Interviewer: How does a nanobody grip a site where hydrophobic side chains lie among acidic loops? The target is a putative pili chaperone from Yersinia.

Its sequence: MKLLKILLIVYFACGGYSAYASIQITATRIIFDEKSKEQVIRVNNIGDLPSLVQVWLESDRDSIDSGDVEKEDLPFVISPPVSRINAGKGKSFRVFKTEEAKVKFPRDRETLLWVNVLDIPPEVENDNAKNKLNLAFRTRLKFLYRPIGLSSDPRVAAESVSWVAKRTGKTINIKGENKSPYHISIGKFVVTDGSKKIDLTGGMILPYSNYEFDFKVTDLSNQPIKLFYSYITDLGAFVEKEIILE

The starting nanobody: QVQLVESGGALVQPGGSLRLSCAASGFEFVILSWRWYRQAPGKEREWVAGIDYIADTTSYEDSVKGRFTISRDDARNTVYLQMNSLKPEDTAVYYCAARVLPHSRTRRISIYWGQGTQVTVSS

In silico complex, binder last:
């Protein structure tokens, strides 16, 4: 099996789906190194109509509600925060770090925030077809802030996750340990003992944290436990891994 | 929270004119578009006119073109429907609706509706 058989192949299926969106974002995640003063979020309007585009950051715990104005004290400024983008045109939204970023976030790890991109198309003329939809499309991207001086690098960190398996009767516990300061984004995740196969949705292993799960088998197998998964790079590429657990 | 309030509905003779108003009030928000709808007795609500900021367009249902004019006053967050050459067929409850972007970046775009104002055209 070729572990370097690279992700020249986007896993496809969503490609057809995204062809219907009027707004296209060229990045799948934003990496903000502390030594940088700004980062750019490039947004293109591939539709036939103008769109109003709003961009903002939030932490994972922020929610949208109908109550009070929600204020989040994040040390970033987006310029512009809102822009009209005509059909066939693009816009760069610049993200600037303020001085408070150095004291706001932990110094020993990557911090995860979320970029929101809201695409608001114009209303169409005829509403007798019961067009009651609030026509807006929201895309969320990971935003990864990296302080200066983090150990290792993200690719080495992803390759260095230690996996162990423990069998207790008919239950197999799998644990992956991330000893790095980076988030490890995991795509497809498959576990097998040769007799049973379990597919899991992808996930994320937080800095200095564990990813742990159980699965049950019906028969005791003498075959080694195999773990197949992919991790996602800074550029959005999938790198496949096969781990044989004894 | 955004509230829409219509006014200006009245009883008028055929050939007469009326001007409807709809004012938005509330905390920091941006109006993206306005629409007027009407609902005649025993009929479904139908779209009458719209004004959209994003495409910078106005539009009208065929039966009111040339007689009705939608306009707005951005300083007052108000939309108007000037109705001229009124006919008995224009008798309905008129509703305004607005697509609103809250200034808070964490709120979703919402559609708000007024409670309606009665227009009666009767000889």
């Amino acid at each position: 099996m070729k572990l370097l058989k690279i992700l020249l192949i986007v896993y496809f299926a969503c490609g057809g789906y995204s062809a219907y969106a009027s707004i296209q974002i060229t990045a799948t995640r934003i990496i903000f190194d502390e030594k940088s003063k700004e980062q750019v979020i490039r947004v293109n309007n591939i539709g036939d109509l103008p769109s109003l585009v709003q961009v903002w950051l939030e932490s994972d715990r922020d929610s949208i509600d109908s109550g009070d104005v929600e204020k989040e004290d994040l040390p970033f400024v987006i310029s512009p925060p809102v822009s009209r983008i005509n059909a066939g045109k693009g816009k760069s939204f610049r993200v600037f770090k303020t001085e408070e970023a150095k004291v706001k976030f932990p110094r020993d790890r990557e911090t995860l925030l979320w970029v929101n991109v809201l695409d608001i198309p114009p209303e169409v003329e005829n509403d007798n077809a019961k067009n009651k939809l609030n026509l807006a499309f929201r895309t969320r991207l990971k935003f990864l802030y990296r302080p200066i001086g983090l150990s290792s690098d993200p690719r080495v960190a992803a390759e260095s996750v230690s996996w162990v398996a423990k069998r207790t009767g008919k239950t197999i516990n799998i644990k992956g340990e991330n000893k790095s300061p980076y988030h490890i984004s995991i795509g497809k995740f498959v576990v097998t003992d040769g007799s049973k196969k379990i597919d899991l949705t992808g996930g994320m292993i937080l800095p200095y944290s564990n990813y742990e799960f159980d699965f049950k088998v019906t028969d005791l197998s003498n075959q080694p436990i195999k773990l197949f998964y992919s991790y996602i790079t800074d550029l959005g590429a999938f790198v496949e891994k096969e781990i044989i657990l004894e | 929270q955004v509230q829409l309030v219509e006014s200006g509905g009245a009883l008028v003779q055929p050939g007469g004119s009326l001007r409807l108003s709809c004012a938005a009030s509330g905390f920091e928000f941006v109006i993206l578009s306005w629409r007027w709808y009407r609902q005649a007795p025993g009929k479904e609500r139908e779209w009458v006119a719209g004004i959209d900021y994003i495409a910078d367009t106005t539009s009208y249902e065929d039966s009111v073109k040339g007689r009705f004019t939608i306009s707005r006053d951005d300083a007052r967050n108000t939309v108007y429907l000037q109705m001229n050459s009124l006919k008995p067929e224009d008798t309905a409850v008129y509703y305004c609706a607005a697509r609103v972007l809250p200034h808070s970046r964490t709120r979703r775009i919402s559609i708000y509706w007024g409670q309606g104002t009665q227009v009666t055209v009767s000889s």

Designer: It must cover nonpolar surface while satisfying nearby charges. Every structure and outcome here is computed, not measured. Numbering runs sequentially along each chain, without an antibody scheme.

Interviewer: Call the running best design the template. What about lysine in place of Arg99, in CDR3? The arginine forms a salt bridge with target Glu123 and a hydrogen bond to the backbone of target Pro121.

Designer: The predicted effect is neutral. Lysine keeps the bridge, loses the hydrogen bond and meets target Leu133, so the charge may be what counts. Arginine stays.

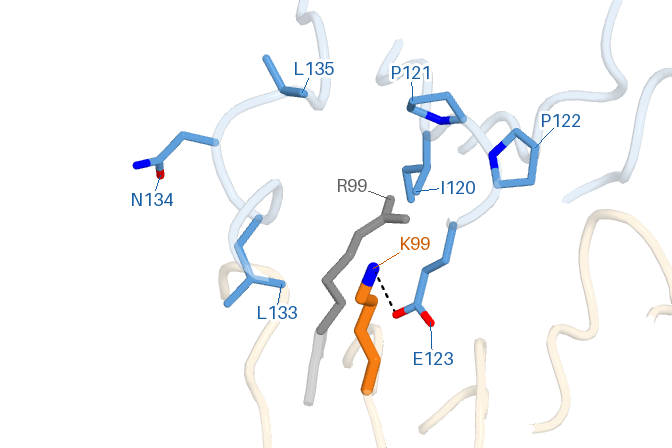
Lysine (orange) in place of Arg99 (gray), with target residues including Pro121, Glu123 and Leu133 in blue. Each close-up shows one of several predicted models, with close polar atoms joined by dashes; only those that persist from model to model count as bonds in the text.

Interviewer: And glycine in place of Arg107, a CDR3 residue without a lasting target contact?

Designer: That mutant scores far above the start and becomes the template. The glycine backbone hydrogen-bonds to target Gln54, while binder Leu101 reaches Gln54 and binder Thr106 engages target Trp56. Some packing against target Glu123 and Glu125 is lost. Shedding the long side chain probably lets the loop settle closer.

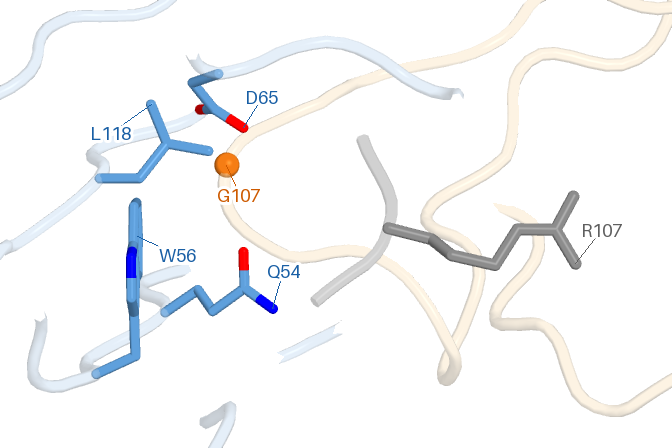
Glycine in place of Arg107 near target Gln54 and Trp56, with the old binder overlaid on the new pose.

Interviewer: In CDR2, Ile54 nestles among target Pro50, Ser51, Leu52, Ile120 and Pro122. What does leucine in its place do?

Designer: It underperforms badly in silico, and the binder can no longer be placed reliably. Both residues are hydrophobic, so this patch seems to select for isoleucine's shape, which branches nearer the backbone.

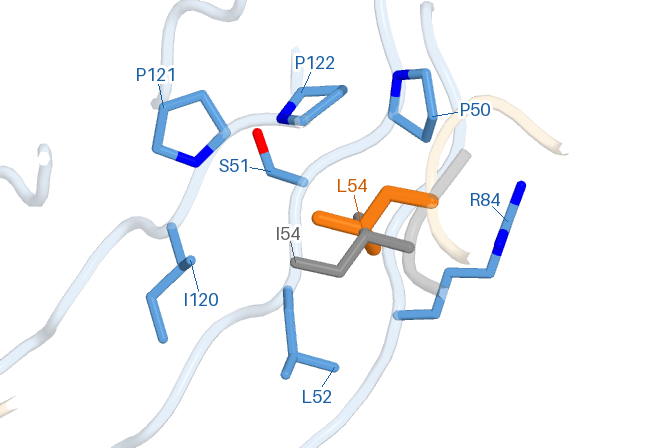
Leucine in place of Ile54, with target Pro50, Leu52, Ile120 and Pro122.

Interviewer: What about arginine in place of Thr106? This CDR3 threonine hydrogen-bonds to target Trp56 and rests against both it and target Lys71.

Designer: It scores level with the template and is not kept. Arginine retains only the packing against Trp56, suggesting the hydrogen bond is dispensable.

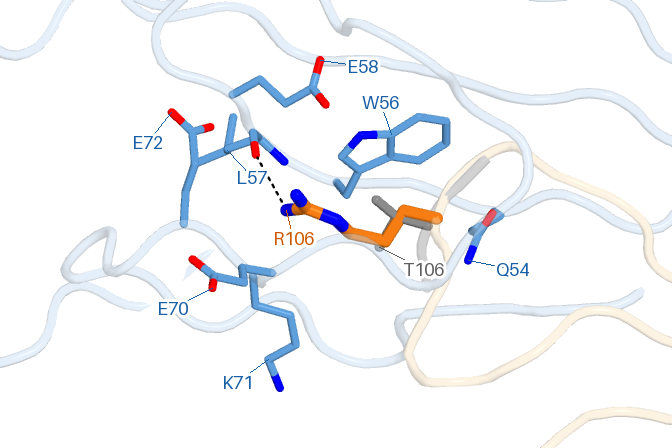
Arginine in place of Thr106, with target Trp56, Glu70 and Lys71.

Interviewer: Take tyrosine in place of Thr106, together with threonine in place of Arg105, which lies against target Asp68.

Designer: No real change is predicted, so the template stands. Tyrosine covers target Trp56 and Lys71, while the new threonine only grazes the target. Position 106 apparently accepts varied sizes.

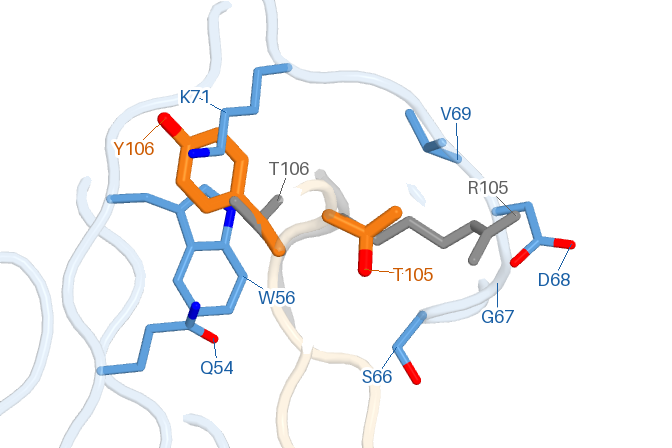
Tyrosine in place of Thr106 and threonine in place of Arg105, with target Trp56, Asp68 and Lys71.

Interviewer: How about aspartate in place of Leu32, which contacts target Ile120 from CDR1, plus glutamate in place of Gly107, the partner of target Gln54?

Designer: This is expected to be a much weaker binder, with no dependable binding geometry. Charge beside Ile120, crowding at 107 or repulsion from the acidic loops could each contribute, but the edits cannot be separated.

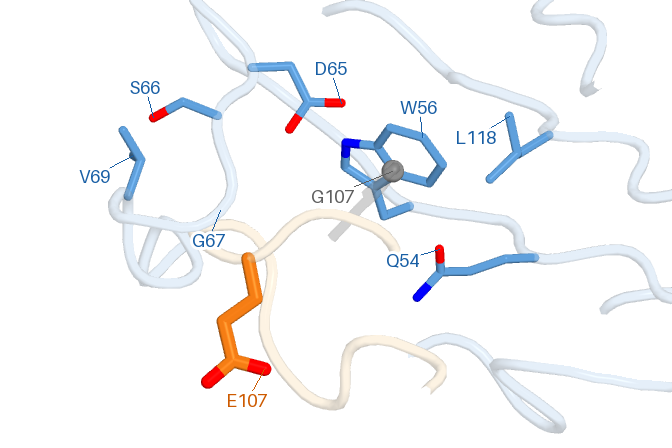
Glutamate in place of Gly107, overlaid on the earlier pose, with target Gln54, Trp56 and Asp65.

Interviewer: And glutamine in place of His103, which just brushes target Lys71 from CDR3?

Designer: The two score alike. Glutamine makes the same glancing contact, and histidine stays.

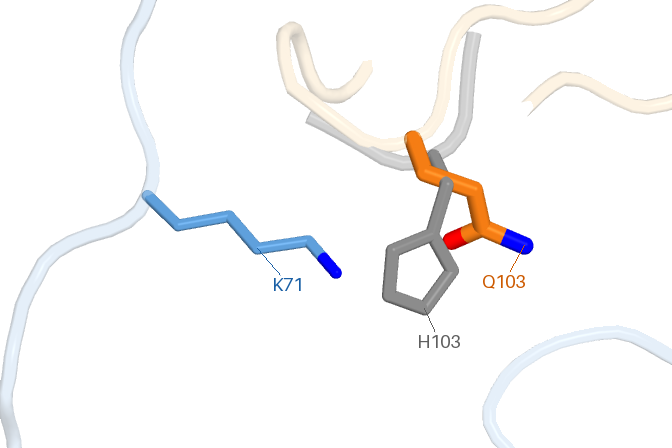
Glutamine in place of His103, with target Lys71.

Interviewer: Consider arginine in place of Ile54, on the hydrophobic patch, with histidine in place of Gly107, beside target Gln54.

Designer: The predicted effect is strongly negative, and no trustworthy complex emerges. Even leucine is poorly tolerated at 54, so a long, charged residue is a plausible cause, though histidine may also crowd CDR3.

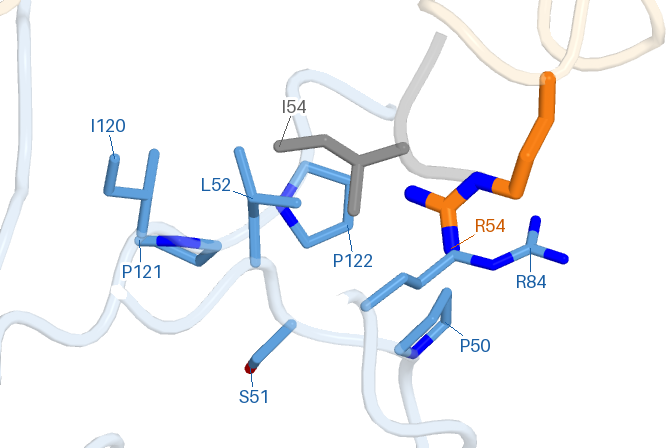
Arginine in place of Ile54, overlaid on the earlier pose, with target Leu52, Arg84 and Ile120.

Interviewer: Arg35 in CDR1 pairs with target Glu123 and hydrogen-bonds to target Asn134. What about leucine in its place, plus glutamine in place of Arg105, next to target Asp68?

Designer: The mutant scores below the template. Leucine finds no stable partner, glutamine skims target Gln54 and Trp56, and binder Thr106 loses its hydrogen bond. I suspect the missing salt bridge, since an earlier mutant tolerates losing Arg105, but neither edit is tested alone.

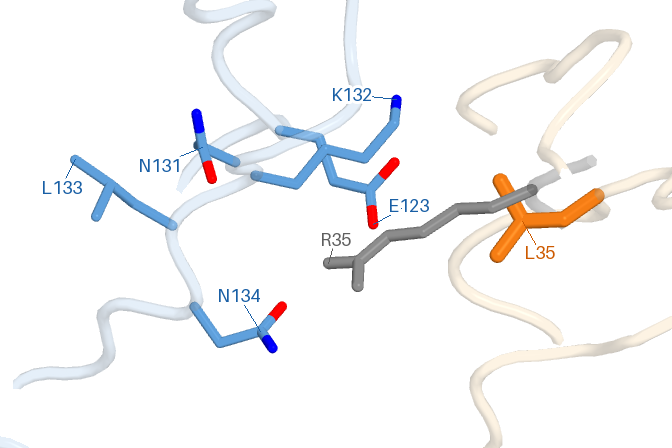
Leucine in place of Arg35, with target Glu123 and Asn134.

Interviewer: Within CDR3, try serine in place of Pro102, which has no regular partner, and proline in place of Thr106, against target Trp56 and Lys71.

Designer: The pair outperforms the template in silico, and both edits carry forward. The serine backbone hydrogen-bonds to target Gln54, proline preserves the packing, and binder Ser33 and Ser59 again lie against target Glu123 and Glu125, respectively. Moving the proline may free a backbone NH at 102 while stiffening the loop at 106, though the credit belongs to the pair.

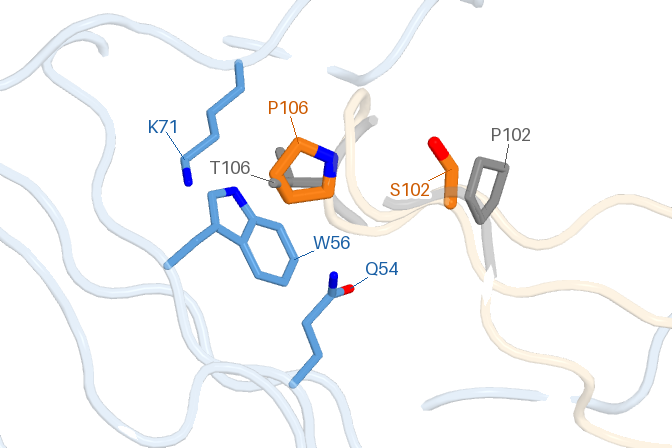
Proline in place of Thr106 and serine in place of Pro102, with target Gln54, Trp56 and Lys71.

Interviewer: What of methionine in place of Trp34, a CDR1 residue with no persistent target contact?

Designer: Predicted binding is about the same, and tryptophan remains. Methionine also stays off the target. The three contacts just gained disappear, so they alone may not explain the previous improvement.

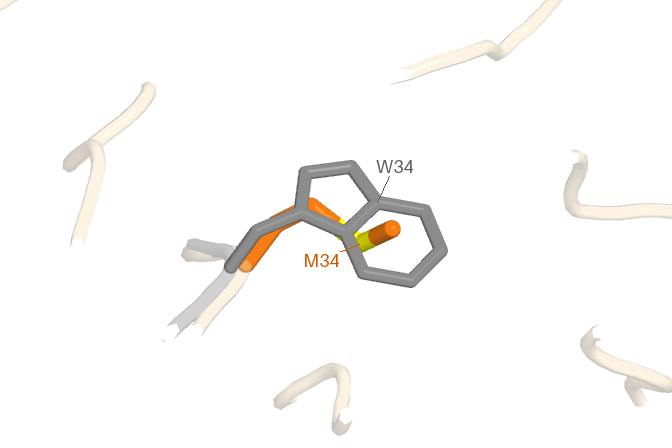
Methionine in place of Trp34, with no target residue close enough to draw.

Interviewer: And leucine in place of His103, which now lightly touches target Lys71 and Pro81?

Designer: The predicted effect is positive, making this the template. Leucine only brushes target Gln54, Lys71 and Val82, while binder Arg35 gains a salt bridge to target Asp127. Since glutamine is neutral here, nonpolar character may help, but such faint contacts leave the reason unclear.

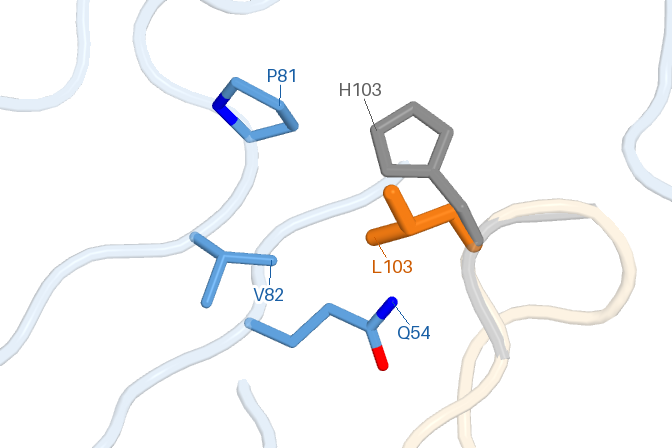
Leucine in place of His103, with target Gln54, Pro81 and Val82.

Interviewer: In CDR3 again, what about asparagine in place of Ser104, which bonds backbone to backbone with target Lys71, and threonine in place of Ile111, which leans on target Leu133?

Designer: The mutant roughly ties in silico and is set aside. The backbone bond survives, while the Leu133 contact and the bridge to target Asp127 go without evident cost.

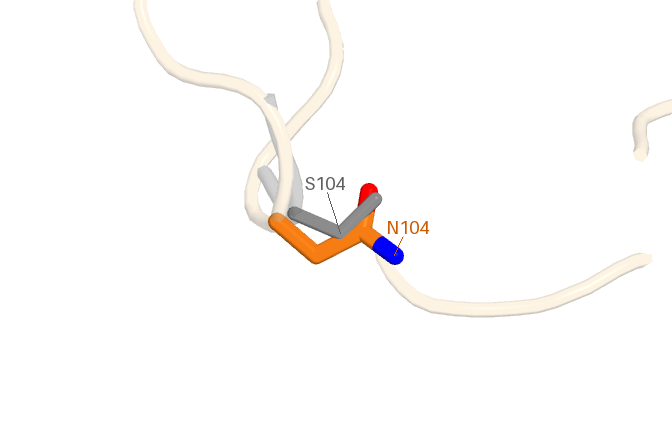
Asparagine in place of Ser104, with no target residue near enough to show.

Interviewer: And threonine in place of Ser104 alone, at that same Lys71 contact?

Designer: Its predicted effect is negligible, so serine stays. The bond persists, presumably because it needs only backbone atoms.

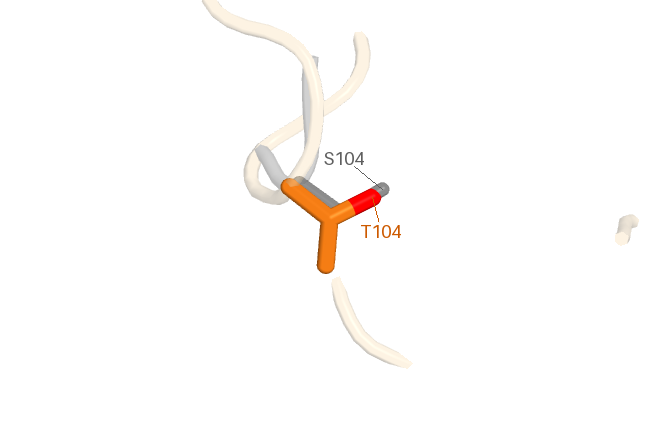
Threonine in place of Ser104, with no target residue within drawing range.

Interviewer: Which design is best overall?

Designer: The one with serine in place of Pro102, leucine in place of His103, proline in place of Thr106 and glycine in place of Arg107. It scores far above the start, with a confidently modelled interface.

Its sequence: QVQLVESGGALVQPGGSLRLSCAASGFEFVILSWRWYRQAPGKEREWVAGIDYIADTTSYEDSVKGRFTISRDDARNTVYLQMNSLKPEDTAVYYCAARVLSLSRPGRISIYWGQGTQVTVSS

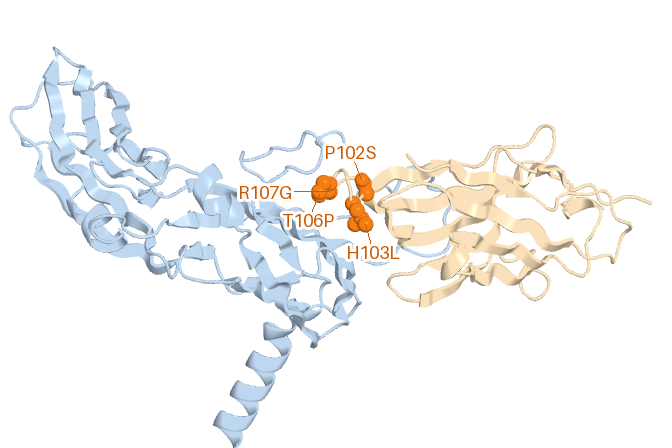
The final complex, with the target pale blue, the binder pale orange and side chains differing from the start as orange spheres.

Interviewer: So what does this target want from a binder?

Designer: The predictions favor isoleucine at binder position 54, with binder Leu32, Leu101 and Ile109 joining it around target Ile120. They favor positive charge facing target Glu123: arginine at 35, and arginine or lysine at 99.

In CDR3 they favor glycine at 107, leucine at 103, and serine at 102 paired with proline at 106, giving a loop that covers target Trp56 and offers its backbone to target Gln54 and Lys71. Binder positions 104 to 106 tolerate variety. The predictions argue against reshaping Ile54 and, less certainly because those edits come in pairs, against losing Arg35, putting an acid at 32, or placing glutamate or histidine at 107.